Tuning a nanobody against a bacterial CENP-V/GFA domain-containing protein

The starting design is a nanobody that sits on a loop-rich patch of its target, a bacterial CENP-V/GFA domain-containing protein. All structures and binding outcomes here are computed, not measured.

Target: MSADQIYTGSCLCGGIRYEIHGEIGPVLLCHCQRCRKANGTAYASNAPIKVSDFRITQGEHLLKKYSSTETTTRCFCSECAAPIISIKTDTPDLYRLRIGTLDTPLQQKPTQHIFVGSKAEWETICDDLPQYDTRP

Starting nanobody: EVQLVESGGGLVQAGGSLRLSCAASGFTFSAYAMYWYRQAPGKEREWVAAISLLGRTDYADSVKGRFTISRDNSKNTVYLQMNSLKPEDTAVYYCNVKVLFEGEPAEDYWGQGTQVTVSS

Modelled complex:
């Protein structure tokens, strides 16, 4: 349907710019502790994108990688700290995009909360979306 | 109210040098990466050089080793030193920044450009 869709995004300082040439998958709200610490938020708003659709157009040398586990690497701007993507070894064809870095409006809405068993005690979920203790 | 004003362009013979300046206003200059782009007649605008907020630089392959980008945060100015100029460097040169303002989408801002003409 939207094979010609191009999304653009950037970090907070604008030193990293990227394009996504393809679809952005379902938006998930992840309450795991690693996502909370990595983003400094109550949860991460992530969506899968194909590695082949993602292109850093500026500032690839500013993207810093941190392997928080043997299977997860988190990529962020080394200068302004904006998280961009994470990479999991069990899904090597996908990135998990931090959708808050998009500059192009995103039409879709979040579909579910995952890892609610690790939800911050100070956060209240007020929507009717499915909630999973870990994963569906 | 973001303004980017390029200057320093002109006519120069091949092998010569020019220094471009871009005076910036209307945003917190030191918080953003700055870019130079260029556009030759009949061609798409192409990236030339980038400088991060902490001074890290990057260049298009076609200018690497000949051009140097720098910034002076005390003057809100980004520079492009262009050495060993070639006729293929002939273009309008543009300063660029992507700035965030509350309540607005992130936008690219462009100066009006400064013409560089390299004669053989």

Numbering is sequential along each chain, with no antibody scheme applied. The binder's CDR1 lies against target Cys13, Gly14 and Gly15, while CDR2 covers target His61, Leu62 and Glu79. CDR3 meets target Ser10, Arg17 and Asp103, and the binder's framework Trp47 hydrogen-bonds to target Gln58. Each mutant is built on the current lead and compared with it, beginning with this design.

1. Ala33Leu, Ser52Ala and Leu53Val. Ala33 shares a backbone hydrogen bond with target Cys13, which Leu53 also touches, while Ser52 and the Leu53 backbone bond to target Glu79. This mutant is predicted to lose much of its affinity. The model cannot place it reliably, so crowding at 33 and loss of the serine hydroxyl are only possible explanations.

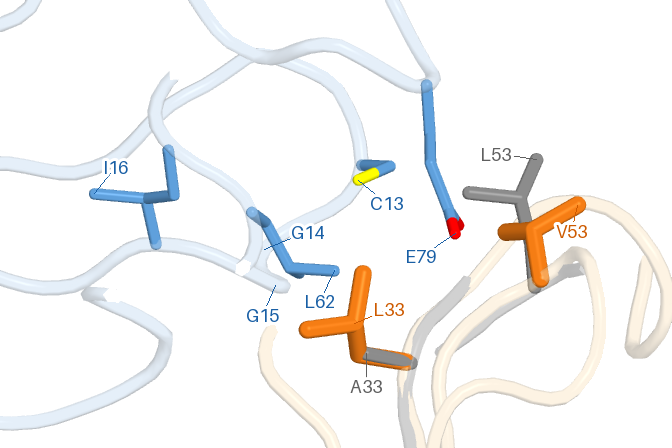
Ala33Leu and Leu53Val overlaid on the earlier pose near target Cys13 and Glu79, with old side chains gray, new ones orange and target residues blue. These views use one predicted model apiece and draw its polar contacts as dashes; the text follows the consensus of the predictions, so the two can differ.

2. Leu53Ile and Leu54Arg. Both CDR2 leucines rest against target Glu79 and bond to it through their backbones, and Leu53 also touches target Cys13. Predicted affinity goes up, making this the current lead. The contacts stay the same and do not explain the gain, though arginine's positive charge may suit the neighbouring glutamate.

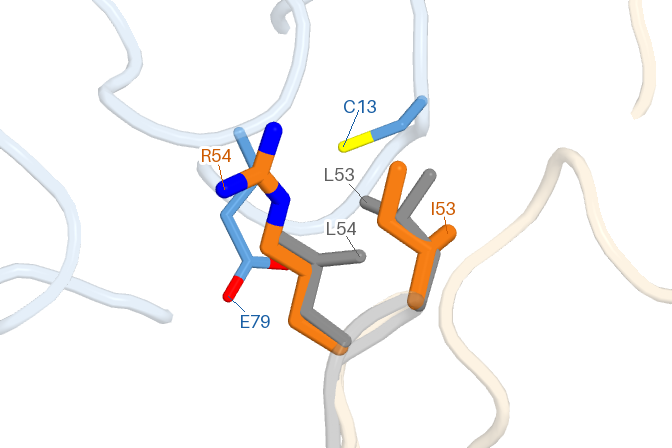
Leu53Ile and Leu54Arg beside target Cys13 and Glu79.

3. Ala33Tyr, Tyr35Asp and Ala106Tyr. Ala33 bonds to target Cys13, Tyr35 bonds to the backbone of target Gly14 and Gly15, and Ala106 grazes target Asp103. The edits are predicted to weaken binding severely. No dependable pose emerges. A tyrosine at 33 may be too large where the backbones meet, but the other edits could also contribute.

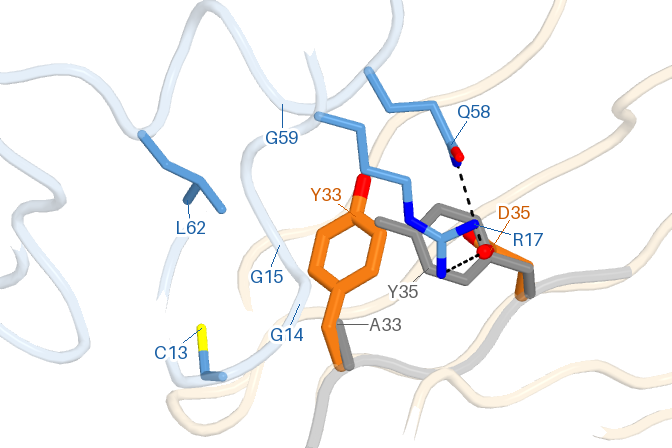
Ala33Tyr and Tyr35Asp near target Cys13, Gly14, Gly15 and Gln58.

4. Tyr35Phe, Asp58Thr and Leu100Pro. Tyr35 bonds to the target's glycine pair, Asp58 lies against target His61, and Leu100 touches target Leu12. With these edits, computed affinity falls sharply, and the placement is uncertain. Phenylalanine lacks the bonding hydroxyl, threonine removes a charge and proline restricts CDR3, but their effects cannot be separated.

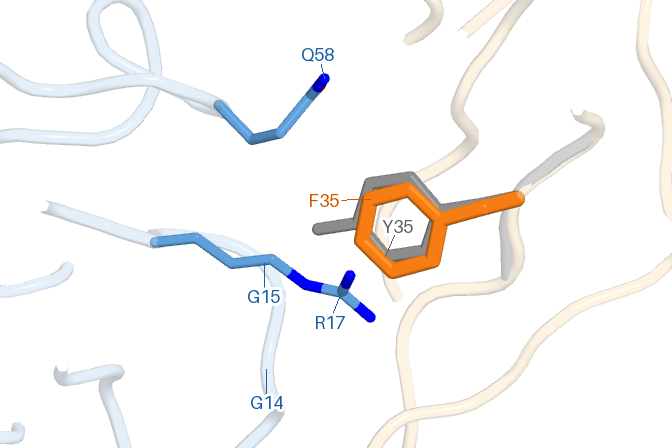
Tyr35Phe overlaid on the earlier pose near target Gly14, Gly15, Arg17 and Gln58.

5. Ala33Tyr, Asp58Arg and Ala106Thr. Ala33 pairs with the backbone of target Cys13, Asp58 touches target His61, and Ala106 brushes target Asp103. This form is expected to grip far less tightly, and it finds no convincing pose. Enlarging Ala33 again accompanies a large loss, which suggests limited room there without proving it.

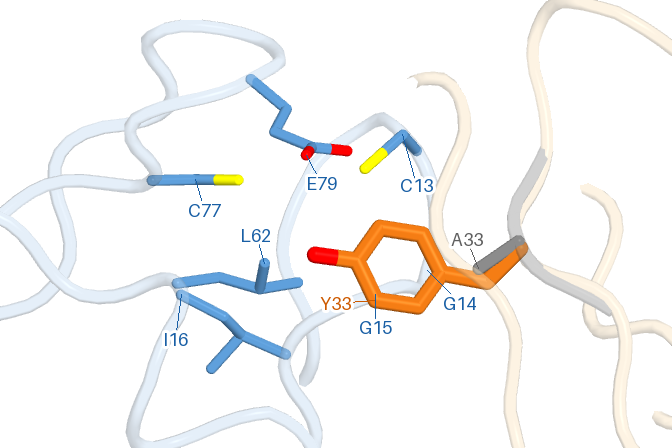
Ala33Tyr overlaid on the earlier pose near target Cys13, Gly15 and Leu62.

6. Arg54Pro and Asn96Ser. The Arg54 backbone bonds to target Glu79, and Asn96 in CDR3 bonds to target Arg17. The prediction is a much poorer binder than the current lead, with no trustworthy pose. Proline has no backbone NH to offer a glutamate, and serine may be too short to reach the arginine, so either edit could be responsible.

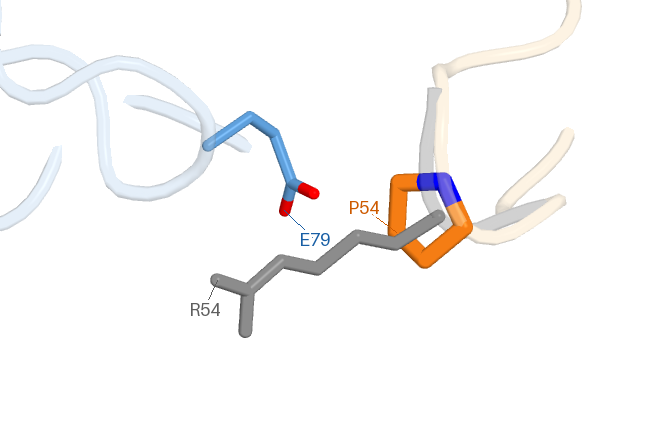
Arg54Pro beside target Glu79.

7. Tyr35Leu, Arg54Glu and Leu100Ile. Tyr35 bonds to the target's glycines and touches target Arg17 and Gln58, Arg54 bonds to target Glu79, and Leu100 meets target Leu12. The mutant is predicted to keep about the same affinity, and the current lead stays. Leu35 retains the packing without the glycine bonds, Glu54 keeps the backbone bond despite facing a like charge, and Ile100 only grazes its partner. Apparently neither the tyrosine hydroxyl nor a positive charge at 54 is essential.

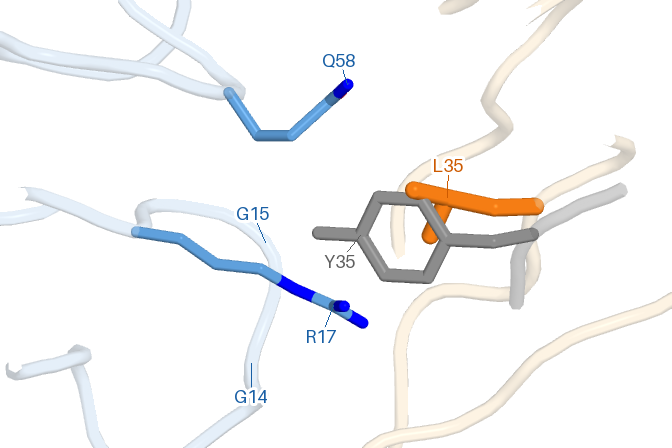
Tyr35Leu near target Gly14, Gly15, Arg17 and Gln58.

8. Ala33Ile, Tyr35Phe and Arg56Ser. Ala33 and Tyr35 bond to the target backbone from Cys13 to Gly15. Arg56 touches target Leu62, bonds to target Ser78 and forms a salt bridge with target Glu79. Predicted affinity is far down, and the pose is unresolved. Bulk at 33 is again a suspect, as is losing the arginine's long reach.

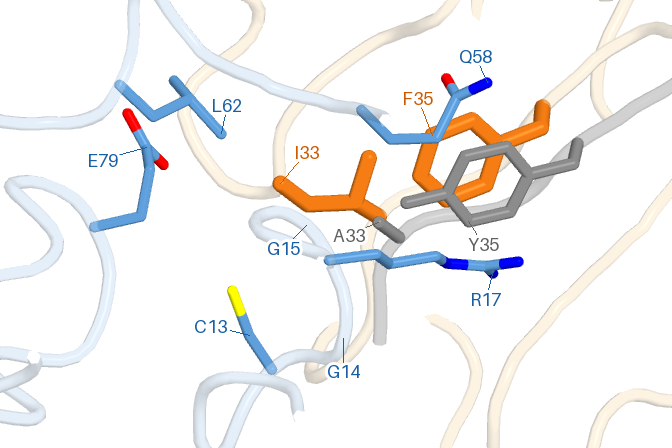
Tyr35Phe and Ala33Ile near target Cys13, Gly14, Gly15 and Gln58.

9. Tyr35Ser, Lys98Leu and Leu100Asn. Tyr35 bonds to the target's glycines, and Leu100 touches target Leu12. Lys98 lies against target Ser10 and Arg17 and forms a salt bridge with target Asp103. The edits are predicted to strengthen binding, and this becomes the current lead. Ser35 and the binder's framework Tyr37 now bond to target Gln58, Leu98 rests on target Arg17, and Asn100 has no lasting contact. The new bonds, or removal of a positive charge beside that arginine, may outweigh the lost salt bridge.

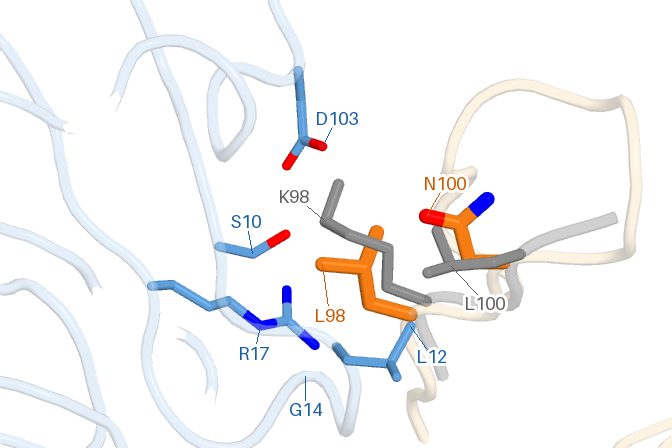
Lys98Leu and Leu100Asn near target Leu12, Arg17 and Asp103.

10. Ser35Gly, Leu98Tyr and Asp108Tyr. Ser35 bonds to target Gln58, while Leu98 touches target Arg17 and Asp108 pairs with its charge. Here modelled affinity drops steeply. Gly35 loses contact, and Tyr108 merely leans on the arginine. Tyr98 reaches target Ser10 and Gly14 and bonds to target Asp103, but this seemingly cannot replace the lost hydrogen bond and salt bridge.

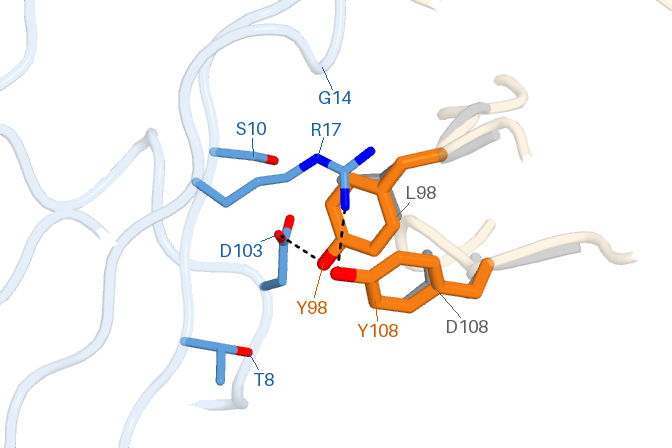
Leu98Tyr and Asp108Tyr near target Ser10, Arg17 and Asp103.

11. Ile53Asn, Asp58Asn and Asn96Tyr. Ile53 sits against target Cys13 and Glu79, Asp58 touches target His61, and Asn96 bonds to target Arg17. This form is predicted to hold the target much more loosely. Without a reliable pose the cause stays open, though 53 may need a nonpolar side chain and 96 may lack room for a ring.

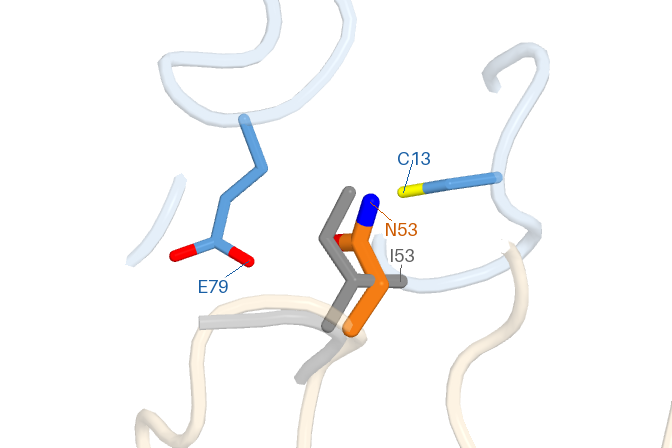
Ile53Asn overlaid on the earlier pose beside target Cys13 and Glu79.

12. Ser35Tyr, Ile53Leu and Leu98Arg. Ser35 bonds to target Gln58, Ile53 touches target Cys13 and Glu79, and Leu98 rests on target Arg17. The model expects a poorer binder than the current lead. Tyr35 recovers its glycine bonds and Leu53 keeps the same contacts. Binder Tyr37 switches to target Arg17, while binder Trp47 bonds to target Gln58. Arg98 forms a salt bridge with target Asp103 but sits close to target Arg17, so repulsion may contribute to the loss.

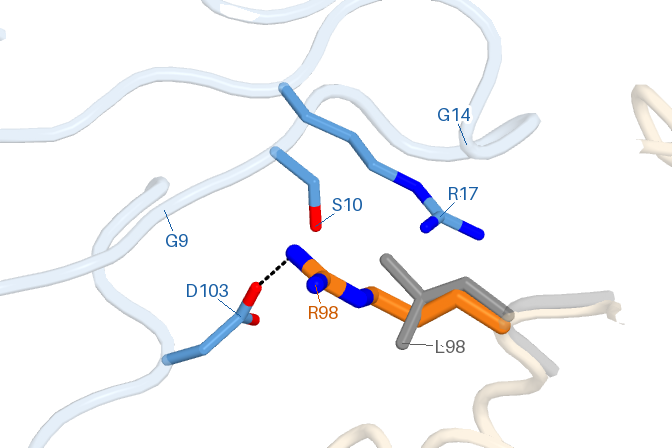
Leu98Arg near target Ser10, Arg17 and Asp103.

13. Glu104Lys, Pro105Gly and Asp108Glu. In CDR3, Glu104 and Pro105 have no persistent target contact, and Asp108 forms a salt bridge with target Arg17. The mutant is predicted to gain affinity and becomes the current lead. Glu108 keeps the bridge, while Lys104 and Gly105 still have no regular partner. Binder Asn100 now touches target Leu12 and bonds to its backbone, and binder Ala106 settles against target Asp103. The loop may be seating better, though no single edit can take the credit.

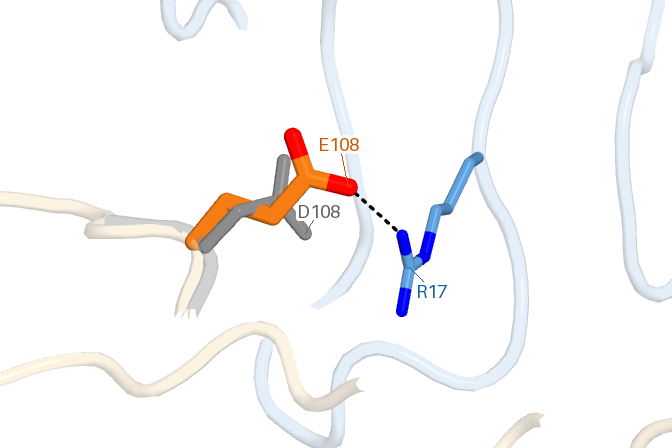
Asp108Glu beside target Arg17.

14. Ser35Lys and Ala50Ser. Ser35 bonds to target Gln58, which Ala50 only brushes. Computed affinity is down by a wide margin. Ser50 remains peripheral, and Lys35 keeps the bond but brings its positive charge close to target Arg17. Binder Ile53 also loses contact with target Cys13. Charge repulsion is a plausible cause.

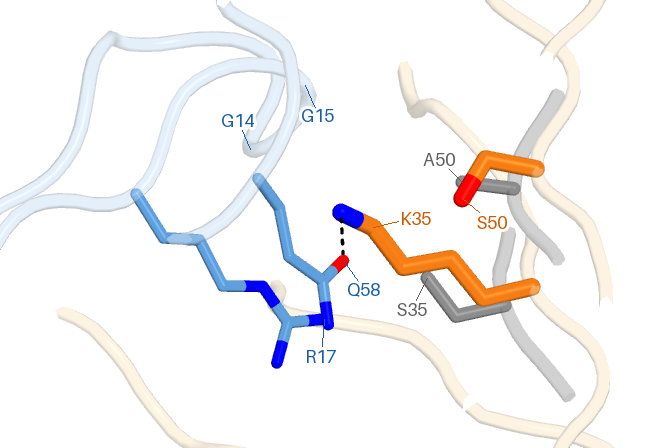
Ser35Lys and Ala50Ser near target Arg17 and Gln58.

15. Ser52Arg, Arg54Pro and Asp58Glu. Ser52 and the Arg54 backbone bond to target Glu79, and Asp58 touches target His61. The edits are predicted to weaken binding greatly. Arg52 touches target Cys13 and Glu79, Pro54 loses contact, and the hydrogen bonds from positions 52 to 54 disappear. Glu58 gains a bond to the backbone of target Gly59, and binder Arg56 a salt bridge to target Glu79, but these apparently cannot replace the loop's hold on that glutamate.

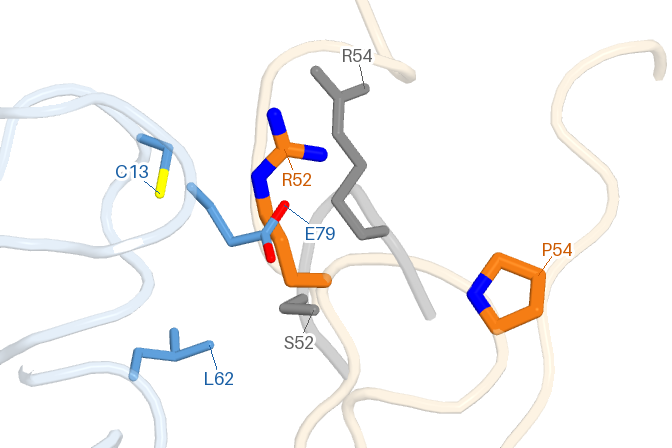
Ser52Arg and Arg54Pro near target Cys13, Leu62 and Glu79.

16. Ser35Met, Arg54Asp and Asn96Leu. The old residues bond to target Gln58, Glu79 and Arg17, respectively. With these edits, predicted affinity plunges, and no clear pose is found. Since glutamate at 54 is tolerated in mutant 7, charge alone is an unconvincing explanation. Losing the polar groups at 35 and 96 may matter more.

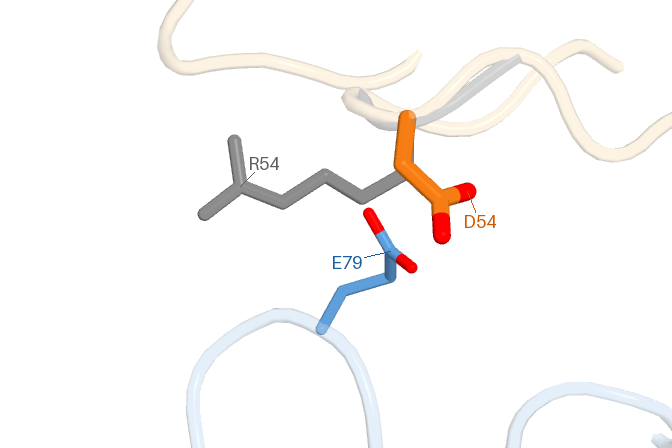
Arg54Asp beside target Glu79.

17. Ser35Tyr, Ile53Leu and Asn100His. Ser35 bonds to target Gln58, Ile53 contacts target Cys13 and Glu79, and Asn100 bonds to target Leu12. This form is expected to grip less tightly. Tyr35 regains the glycine bonds and His100 bonds to the backbone of target Cys11 and Leu12, but Leu53 loses its backbone bond to target Glu79. Mutant 12 shares both reversions, hinting that at least one is unfavourable.

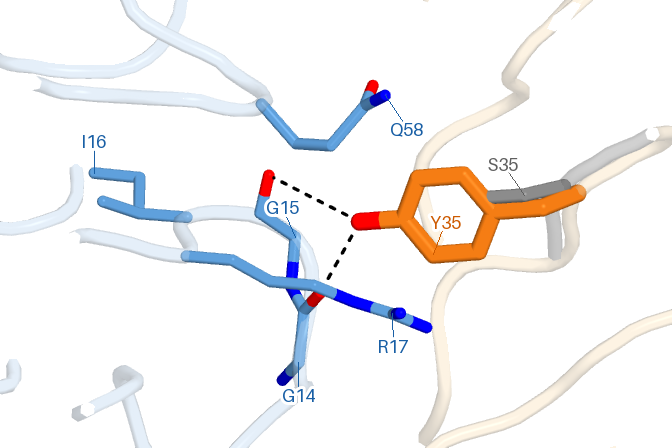
Ser35Tyr near target Gly14, Gly15, Arg17 and Gln58.

18. Ala31Asp, Ser52Leu and Thr57Asp. Ala31 grazes target Cys13, Thr57 grazes target His61, and Ser52 touches target Leu62 and bonds to target Glu79. The prediction is a far poorer binder than the current lead. Neither new aspartate holds a contact, and Leu52 packs without the hydrogen bond. Binder Asp58 gains a bond to target His61, but binder Tyr32, Ala33 and Ile53 lose their contacts with target Cys13. Extra bulk at 52 may be pushing the loops away.

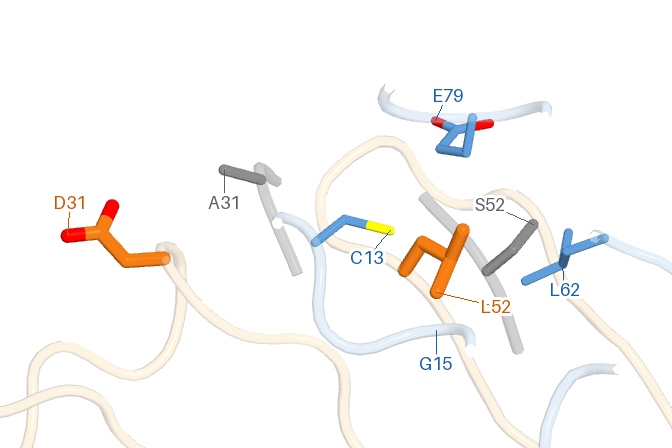
Ser52Leu and Ala31Asp near target Cys13, Leu62 and Glu79.

The best design overall is mutant 13, which is predicted to bind far better than the start. It carries Leu53Ile and Leu54Arg from mutant 2, Tyr35Ser, Lys98Leu and Leu100Asn from mutant 9, and its own Glu104Lys, Pro105Gly and Asp108Glu.

Final nanobody: EVQLVESGGGLVQAGGSLRLSCAASGFTFSAYAMSWYRQAPGKEREWVAAISIRGRTDYADSVKGRFTISRDNSKNTVYLQMNSLKPEDTAVYYCNVLVNFEGKGAEEYWGQGTQVTVSS

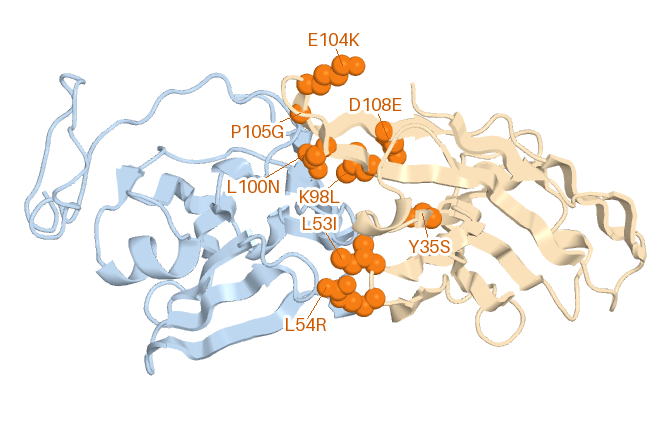
The whole final complex, with the target pale blue, the binder pale orange and side chains that differ from the start as orange spheres.

For this target, the predictions favour a binder that holds target Cys13 and Glu79 with backbone bonds and compact side chains. That means alanine at 33, serine at 52, a nonpolar residue such as isoleucine at 53, and a free backbone NH at 54. Binder Arg56 and Asp58 cover the adjoining patch around target His61.

Around target Gln58 and Arg17, they favour a small hydrogen-bonding residue at 35 supported by binder Tyr37, asparagine at 96, an uncharged aliphatic residue at 98 and an acid at 108. Binder Asn100 adds a bond to the backbone of target Leu12 when CDR3 sits suitably.

The predictions argue against bulk at 33 or 52, proline at 54, positive charge at 35 or 98 beside target Arg17, and removing that arginine's polar partners. Because every mutant combines edits, these preferences are inferences, firmest where the same pattern recurs.